# Side-chain substitutions in a nanobody designed against an anti-sigma factor antagonist

The surface that this nanobody covers on its target, an anti-sigma factor antagonist from Actinomycetes, is largely helical. Alanine, leucine and valine side chains form a hydrophobic patch, with arginines and other polar residues alongside it. All structures and statements about binding below come from computation, and none from experiment.

The target sequence, which may be one domain of the protein, is: MGGYELAFTMRERVAGGAITIELVGEIDILAEQQLGPRIEALAGRCRADLVIDLRGVTFLDASGLRLLLRARNRAVRCGGRLRVVRGGPRVTKVFRVVQLEAAFSWLDAPPGTGVPCGPRDGSVPA

The starting nanobody is: QVQLQESGGGSVQAGGSLKLSCAASGRSFNFDIRGWFRQAPGQDREFVATIFLDGEPFYADSVKGRFTISRDNAKNTGYLQMNSLKPEDTAVYYCAAYRLSGSSSFLEYGYWGQGTQVTVSS

Computed backbone of the complex, before any changes:
């Protein structure tokens, strides 16, 4: 499903020890049904370090919130974590309206590749 | 207009239990999300629990295992069963309910109750 403009797509990439899942488009009940099983499988890996990137999301409803909460709970239960790259203002407002923003750990951008480069040995990136 | 009214608050000794109810009045429709929040004196309002229309719940870490959120969609009522209560659970408890627009980007704000006092003595 996808490879061209659709209601939603999902892309996975590995960067910096984390699996980043880029979500694009409208994340509603159909997206939860079609993408949910894969996202929950990734979250259920032992000590998974999962990042969900909402920057390409144009619409998020209760089903999208439920998908994210299920993934968070599964990652934590399996000894891992879930972090979320903040999407646009409308998407962020959904979390604020229902007061679930504090339920997630937020990033402004996904983790970069090769972050522990030579000039900044041993520390987190600046 | 829809109004939410909490009930079931009160005073209890540490280790005790209370069950809060949140009834909606006015024109009824199923809410996508119901939640419970609390506020102790001098503190910010704190998330306690939320429950989706299908019954899937989520809890703050501080109450997980002790509190159970539920909903009865036919009665348009939400509940919070609070067991193993501790003095730090003392707060005014507020219920909230939200309806999010389906395929639209237009969001409806939530509805809030006036709060019910829960006091837990050591």
């Amino acid at each position: 499903m996808g490879g061209y403009e659709l209601a939603f797509t999902m892309r996975e990439r590995v960067a910096g020890g984390a699996i980043t899942i880029e979500l694009v488009g409208e994340i509603d009940i159909l997206a939860e049904q079609q993408l949910g099983p894969r996202i929950e499988a990734l979250a259920g890996r032992c000590r998974a370090d999962l990042v969900i990137d909402l920057r390409g999301v144009t619409f998020l409803d209760a089903s999208g919130l439920r998908l994210l909460l299920r993934a968070r709970n599964r990652a934590v239960r399996c000894g891992g974590r879930l972090r979320v790259v903040r999407g646009g203002p409308r998407v962020t407002k959904v979390f604020r309206v229902v007061q679930l923003e504090a339920a997630f750990s937020w990033l402004d951008a996904p983790p970069g590749t090769g972050v522990p480069c030579g000039p900044r040995d041993g520390s987190v990136p600046a | 207009q829809v109004q939410l009214q909490e009930s079931g608050g009160g005073s209890v000794q540490a280790g005790g239990s209370l069950k809060l109810s949140c009834a909606a009045s006015g024109r009824s429709f199923n809410f996508d999300i119901r939640g419970w929040f609390r506020q102790a004196p001098g503190q910010d309002r704190e998330f306690v629990a939320t429950i989706f229309l299908d019954g899937e719940p989520f809890y703050a870490d501080s109450v997980k295992g002790r509190f159970t959120i539920s909903r009865d969609n036919a009665k348009n009522t939400g509940y919070l069963q609070m067991n193993s209560l501790k003095p730090e659970d003392t707060a005014v408890y507020y219920c909230a309910a939200y309806r999010l627009s389906g395929s639209s980007s237009f969001l409806e704000y939530g509805y809030w109750g006036q709060g019910t006092q829960v006091t837990v003595s050591s």

Residues are numbered sequentially along each chain, without an antibody numbering scheme. In the starting model, the binder's CDR2 loop lays F52 and F58 against the target stretch from A62 to N73, while its D54 and E56 form salt bridges with target R66 and R70. CDR3 reaches a second stretch, from target K93 to V98, and framework residues F37, F47 and W112 cover the adjoining target Q99 and L100. Each step modifies the best design so far and is compared with it.

Step 1. F58L in CDR2 and S101A in CDR3 together weaken the modelled interaction. Binder F58 originally rests on target L69, R70 and N73, whereas S101 only grazes target F59 and D61. The variant cannot be placed reliably, so its contacts are unknown. Loss of the ring is a plausible cause, but the two substitutions are not separated, and the starting design stays.

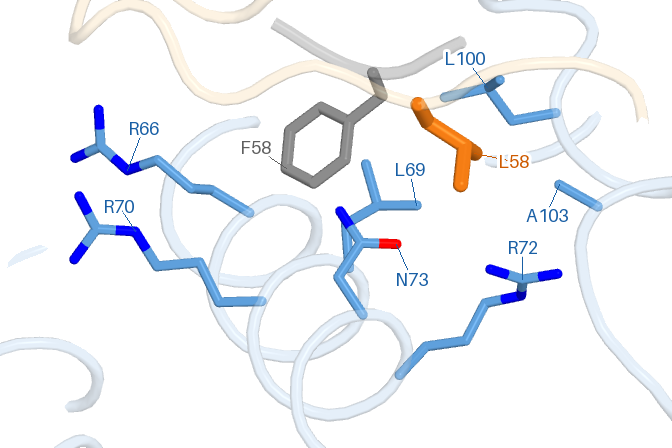
Binder F58L beside target L69, R70 and N73, with the old side chain in gray, the new one in orange and target residues in blue. Only one of the repeated predictions is pictured each time, with dashes for its possible hydrogen bonds; the discussion ignores those that don't recur across predictions.

Step 2. With Y98F in CDR3, the modelled interaction gets stronger. Both rings lie against target V97 and V98, and they differ only in the tyrosine hydroxyl. A wholly nonpolar ring probably suits these valines better, since burying a hydroxyl means stripping it of water. F98 is carried forward.

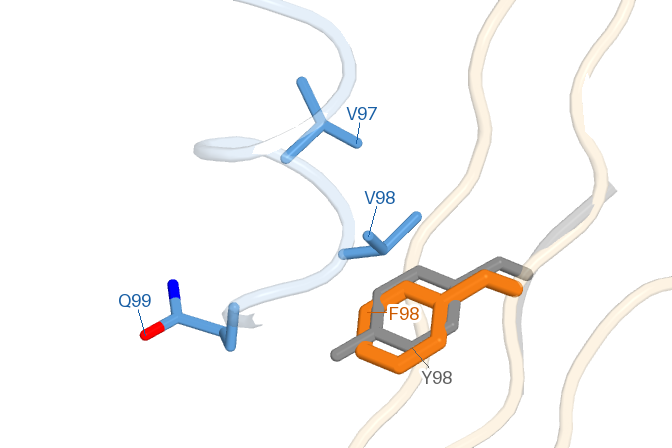
Binder Y98F with target V97, V98 and Q99.

Step 3. F58T makes the modelled interaction much weaker. In the best design so far, the phenylalanine spans target R66, L69, R70 and N73, but threonine reaches only L69. A short, branched side chain seems unable to cover successive helical turns as the broad ring does, and F58 is retained.

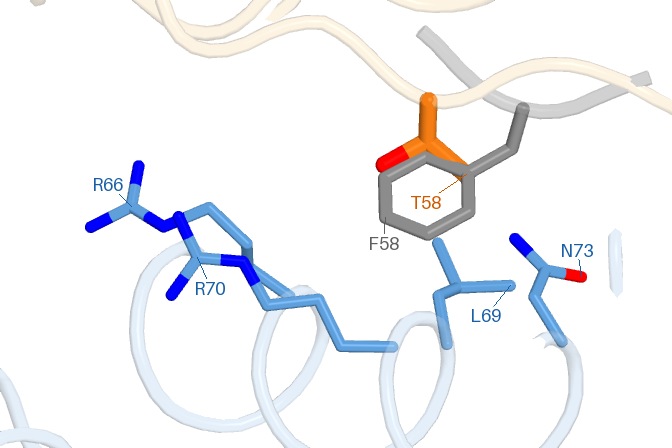
Binder F58T with target R66, L69, R70 and N73.

Step 4. The substitution F58S also leaves the modelled interaction far weaker. No dependable binding geometry emerges, so the serine's contacts cannot be described. Being small and polar, it presumably offers little to target L69 or to the aliphatic stems of R66 and R70.

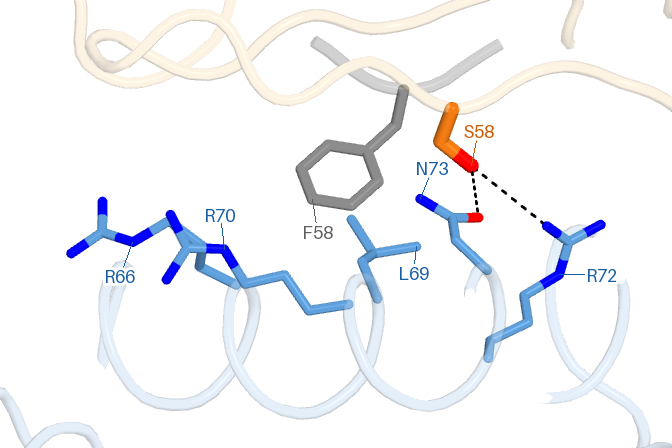
Binder F58S with target R66, L69, R70, R72 and N73.

Step 5. When D32N, T50S and S105T are combined, one in each CDR, the modelled interaction weakens sharply. Binder position 32 loosens its contact with target A62, position 50 does likewise with target L100, and position 105 loses its faint contact with target K93. Several small packing losses may add up, and the removed negative charge may matter, but no single substitution can be blamed.

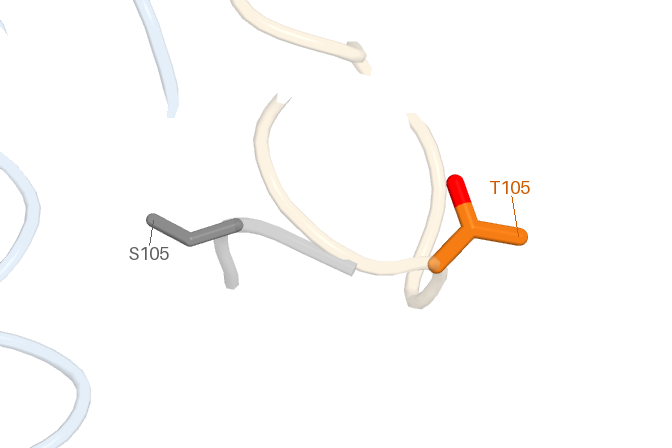
Binder S105T, with the old binder laid onto the new pose and no target residue near enough to draw.

Step 6. Pairing F52P in CDR2 with S104T in CDR3 gives a much weaker modelled interaction. Binder F52 sits among target A62, L65, R66 and L69, while S104 has no persistent partner. The variant's placement is uncertain. Proline is the likelier cause, because it both removes the aromatic ring and constrains the backbone, although this step does not isolate it.

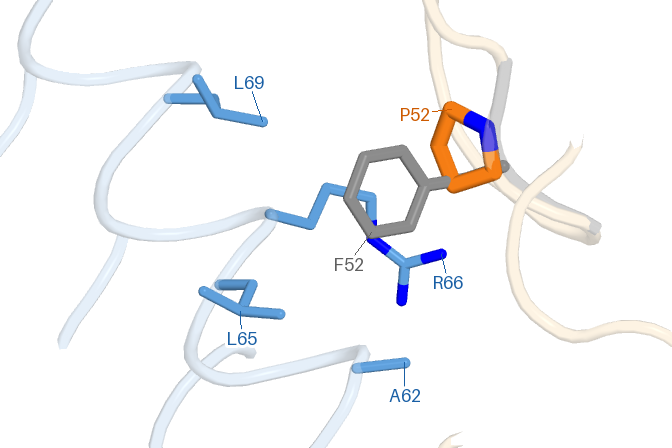
Binder F52P, laid onto the earlier design's pose, with target A62, L65, R66 and L69.

Step 7. F52H and F58Y are introduced together, and the modelled interaction is greatly weakened. The two phenylalanines cover the target from A62 to N73, whereas their replacements yield no trustworthy pose. Both new side chains are aromatic but more polar, which suggests that a ring alone is insufficient at one or both positions.

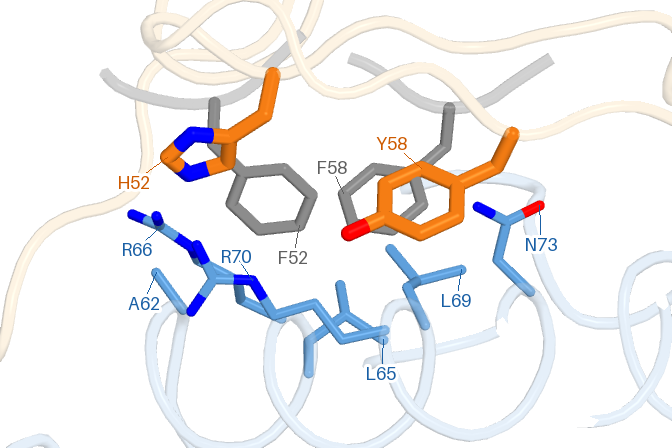
Binder F52H and F58Y with target A62, L65, R66, L69, R70 and N73.

Step 8. F52L, made alone, weakens the modelled interaction by a wide margin. Leucine still meets target R66 and L69 but gives up A62 and L65, and a new contact between binder L107 and target V97 does not compensate. Since leucine is also hydrophobic, the size and flat shape of phenylalanine appear to be what this site needs.

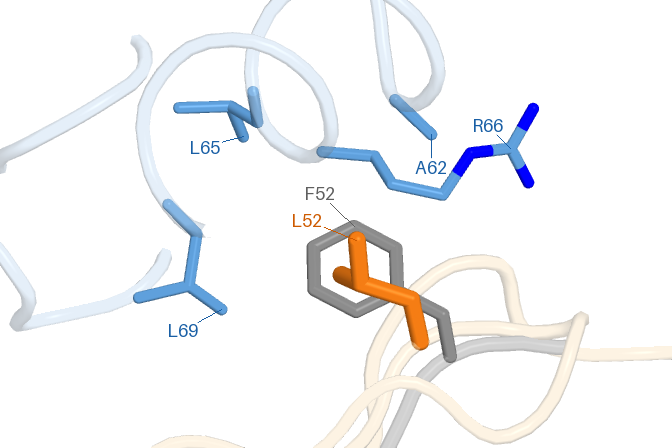
Binder F52L with target A62, L65, R66 and L69.

Step 9. With F58L and the CDR3 substitution E108T, the modelled interaction gets weaker. The binder shifts on the target, and L58 holds target L69 while losing R66, R70 and N73. T108 settles against target V97, which the glutamate only brushed. Reduced coverage at position 58 would agree with the earlier steps, though the second substitution and the shift complicate that reading. The best design so far still carries only Y98F.

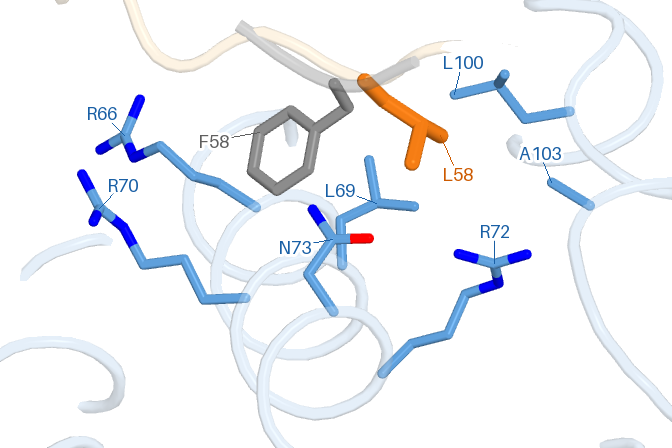
Binder F58L with target residues including R66, L69, R70 and N73.

Step 10. F106R and L107E, neighbours in CDR3, strengthen the modelled interaction. Neither position has a lasting target contact immediately before or after the change, so the contacts do not explain the gain. Replacing two hydrophobic side chains with charged ones might alter the loop's conformation or solvation. Both substitutions are carried forward.

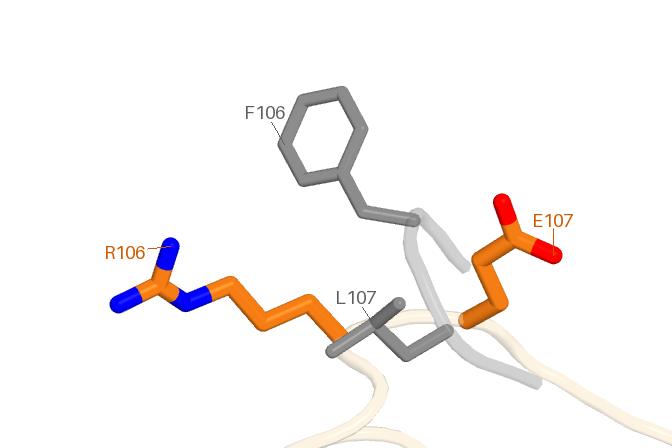
Binder F106R and L107E, with the old binder laid onto the new pose and no target residue near enough to draw.

Step 11. D32P in CDR1 with Y109E in CDR3 produces a weaker modelled interaction. P32 keeps the contact with target A62, now joined by binder I33, and E109 lies more fully against target V97 than the tyrosine did. Elsewhere, binder E108 leaves V97, and target R72 loses both its salt bridge to binder D61 and its proximity to the like-charged binder K64. The lost bridge and packing may outweigh the gains. Neither substitution is kept from this step.

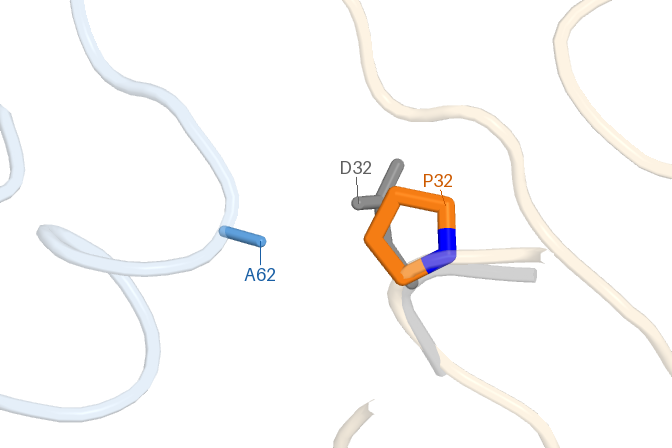
Binder D32P with target A62.

Step 12. The reversion F98Y weakens the modelled interaction. Tyrosine still lies on target V97 and V98 and even adds a hydrogen bond to the V98 backbone, while binder I33 gains contact with target A62. Read with step 2, this suggests that the hydrogen bond does not repay the cost of placing a hydroxyl beside the valines. F98 stays.

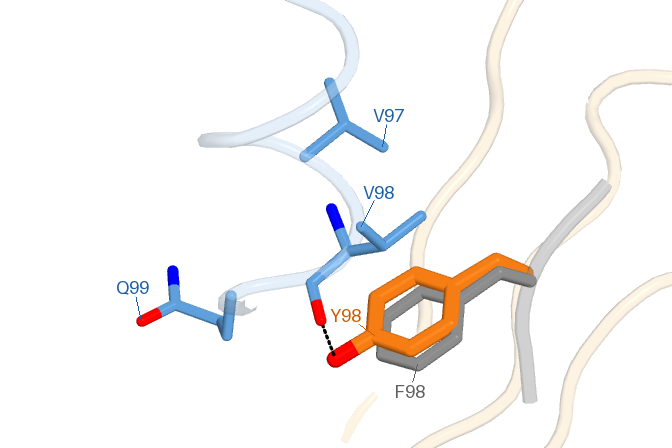
Binder F98Y with target V97, V98 and Q99.

Step 13. After I33T, F52M and F58L, the modelled interaction is much weaker. In a shifted pose, M52 loses target A62, L58 keeps target L69 but trades R66, R70 and N73 for R72 and A103, and T33 only skims target V98. Binder D54 and E56 rearrange, with E56 gaining a hydrogen bond to target N73, and the salt bridge from binder D61 to target R72 breaks. Removing both CDR2 rings probably costs more than the new contacts return.

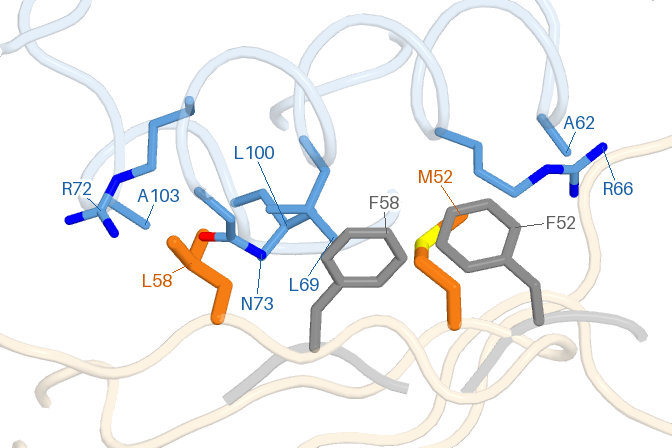
Binder F52M and F58L with target residues including A62, R66, L69, R72 and A103.

Step 14. D32G on its own makes the modelled interaction weaker. Glycine has no side chain to rest on target A62, and the design suffers even though binder I33 moves into contact with that alanine. Either the lost packing or a more flexible CDR1 could be responsible, and D32 is retained.

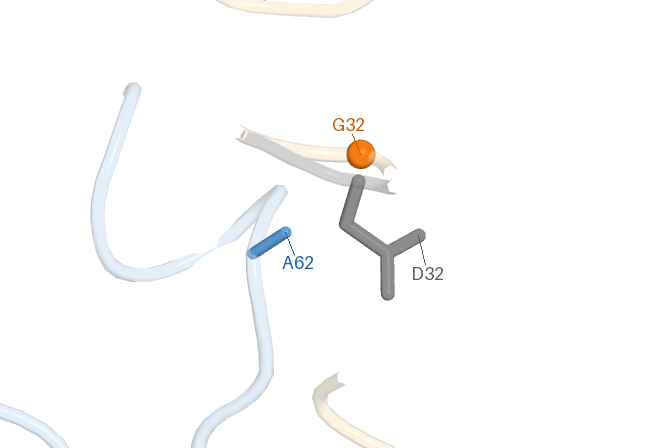
Binder D32G with target A62.

Step 15. With F29L in CDR1 and E108W and Y109E in CDR3, the modelled interaction gets stronger. E108 had formed a salt bridge with target K93 and touched V97. The tryptophan instead lies against target D61, A62, L65, V94, V97 and V98, and hydrogen bonds to the backbone of target L60. Binder L100 moves from target A62 to F59 and D61, binder T50 releases target L100, and binder K64 is no longer close to target R72. Position 29 has no stable contact and position 109 remains marginal, so W108, bridging both hydrophobic stretches, is the likeliest contributor, although it is never tested alone. All three are carried forward.

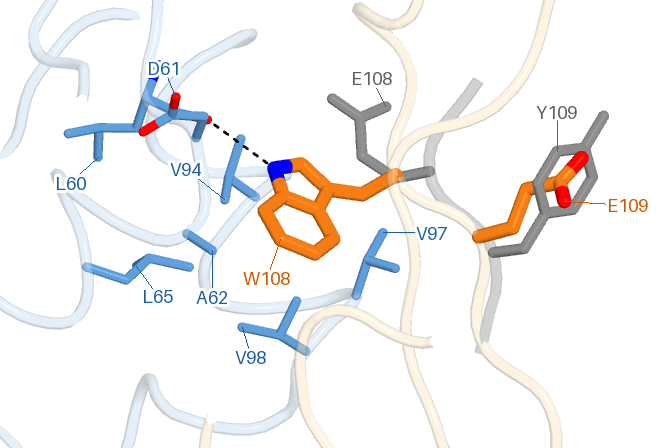
Binder E108W and Y109E with target L60, D61, A62, L65, V94, V97 and V98.

Step 16. D32P with the CDR3 substitution S103P leaves the modelled interaction about the same. P32 touches target A62 more lightly than aspartate does, and position 103 has no regular partner in either form. Both loops appear to tolerate these prolines, but the best design so far is not replaced.

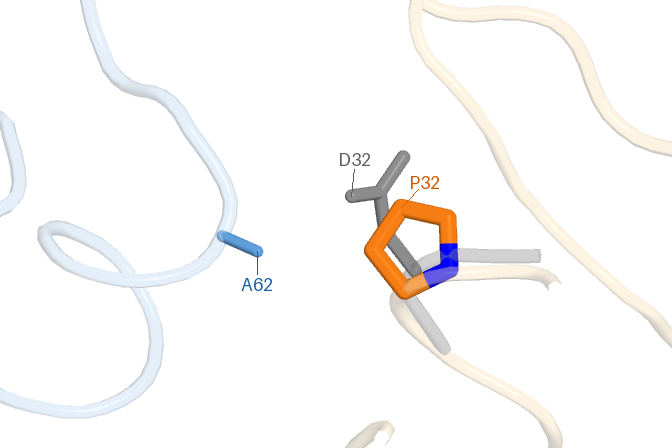
Binder D32P next to target A62.

Step 17. Under I33L in CDR1, the modelled interaction hardly changes. Isoleucine grazes target L65, and leucine brushes target A62, L65 and L100 without settling on any of them. Exchanging similar side chains at the edge of the contact seems to matter little, and I33 remains.

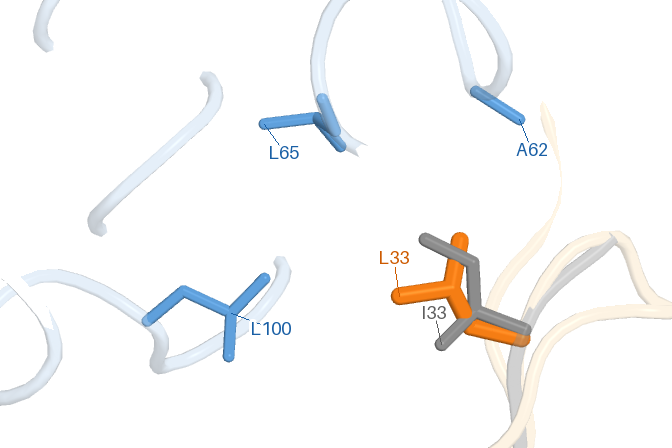
Binder I33L with target A62, L65 and L100.

Step 18. D32P, S104G and S105K together have no appreciable effect on the modelled interaction. Contact with target A62 again lightens, position 105 loses its glancing contact with target F59, and binder L100 slips off target D61. Position 104 has no consistent partner before or after. These contacts appear to be peripheral, and the substitutions are not adopted.

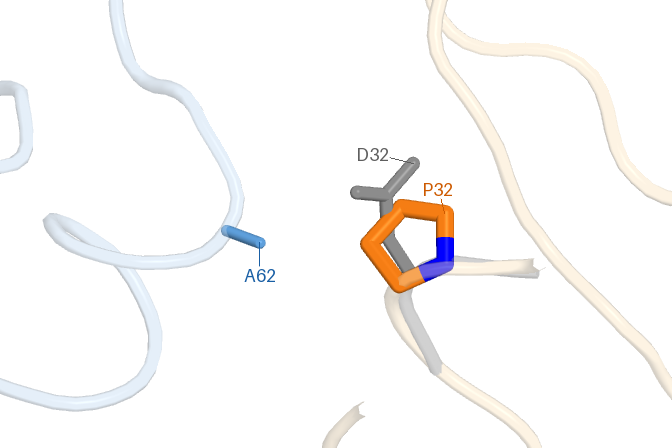
Binder D32P and target A62 in close-up.

The best design overall is that of step 15, which carries F29L, Y98F, F106R, L107E, E108W and Y109E. Its modelled interaction is far stronger than that of the starting nanobody, and its interface is predicted with confidence. In this complex, binder R106 forms a salt bridge with target E26 and rests on target F59, contacts not seen when it was introduced.

Its sequence is: QVQLQESGGGSVQAGGSLKLSCAASGRSLNFDIRGWFRQAPGQDREFVATIFLDGEPFYADSVKGRFTISRDNAKNTGYLQMNSLKPEDTAVYYCAAFRLSGSSSREWEGYWGQGTQVTVSS

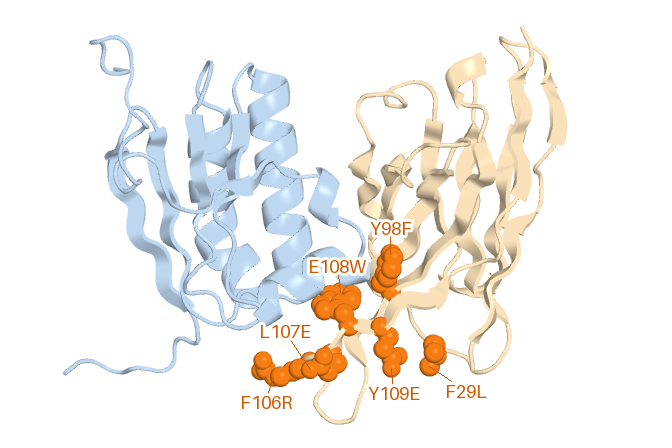
The whole final complex, with the target in pale blue, the binder in pale orange and side chains that differ from the start as orange spheres.

Against this target, the predictions favor broad aromatic side chains on the hydrophobic patch. Binder positions 52 and 58 do best with phenylalanine along the helix bearing target L65, R66 and L69, and position 98 prefers phenylalanine to tyrosine beside target V97 and V98. The favored design also has tryptophan at 108, joining the two stretches. Around this core, acidic binder residues at 54 and 56 pair with target R66 and R70, R106 pairs with target E26, and framework aromatics cover target Q99 and L100, although none of these contacts is tested individually.

The predictions argue against smaller or more polar replacements for the two CDR2 rings, even hydrophobic leucine, and against glycine at binder position 32. They also caution against choosing a residue for a polar contact alone: the tyrosine hydrogen bond at 98 accompanies a weaker modelled interaction, while the design that gives up the salt bridge at 108 for extensive packing is predicted to bind more strongly.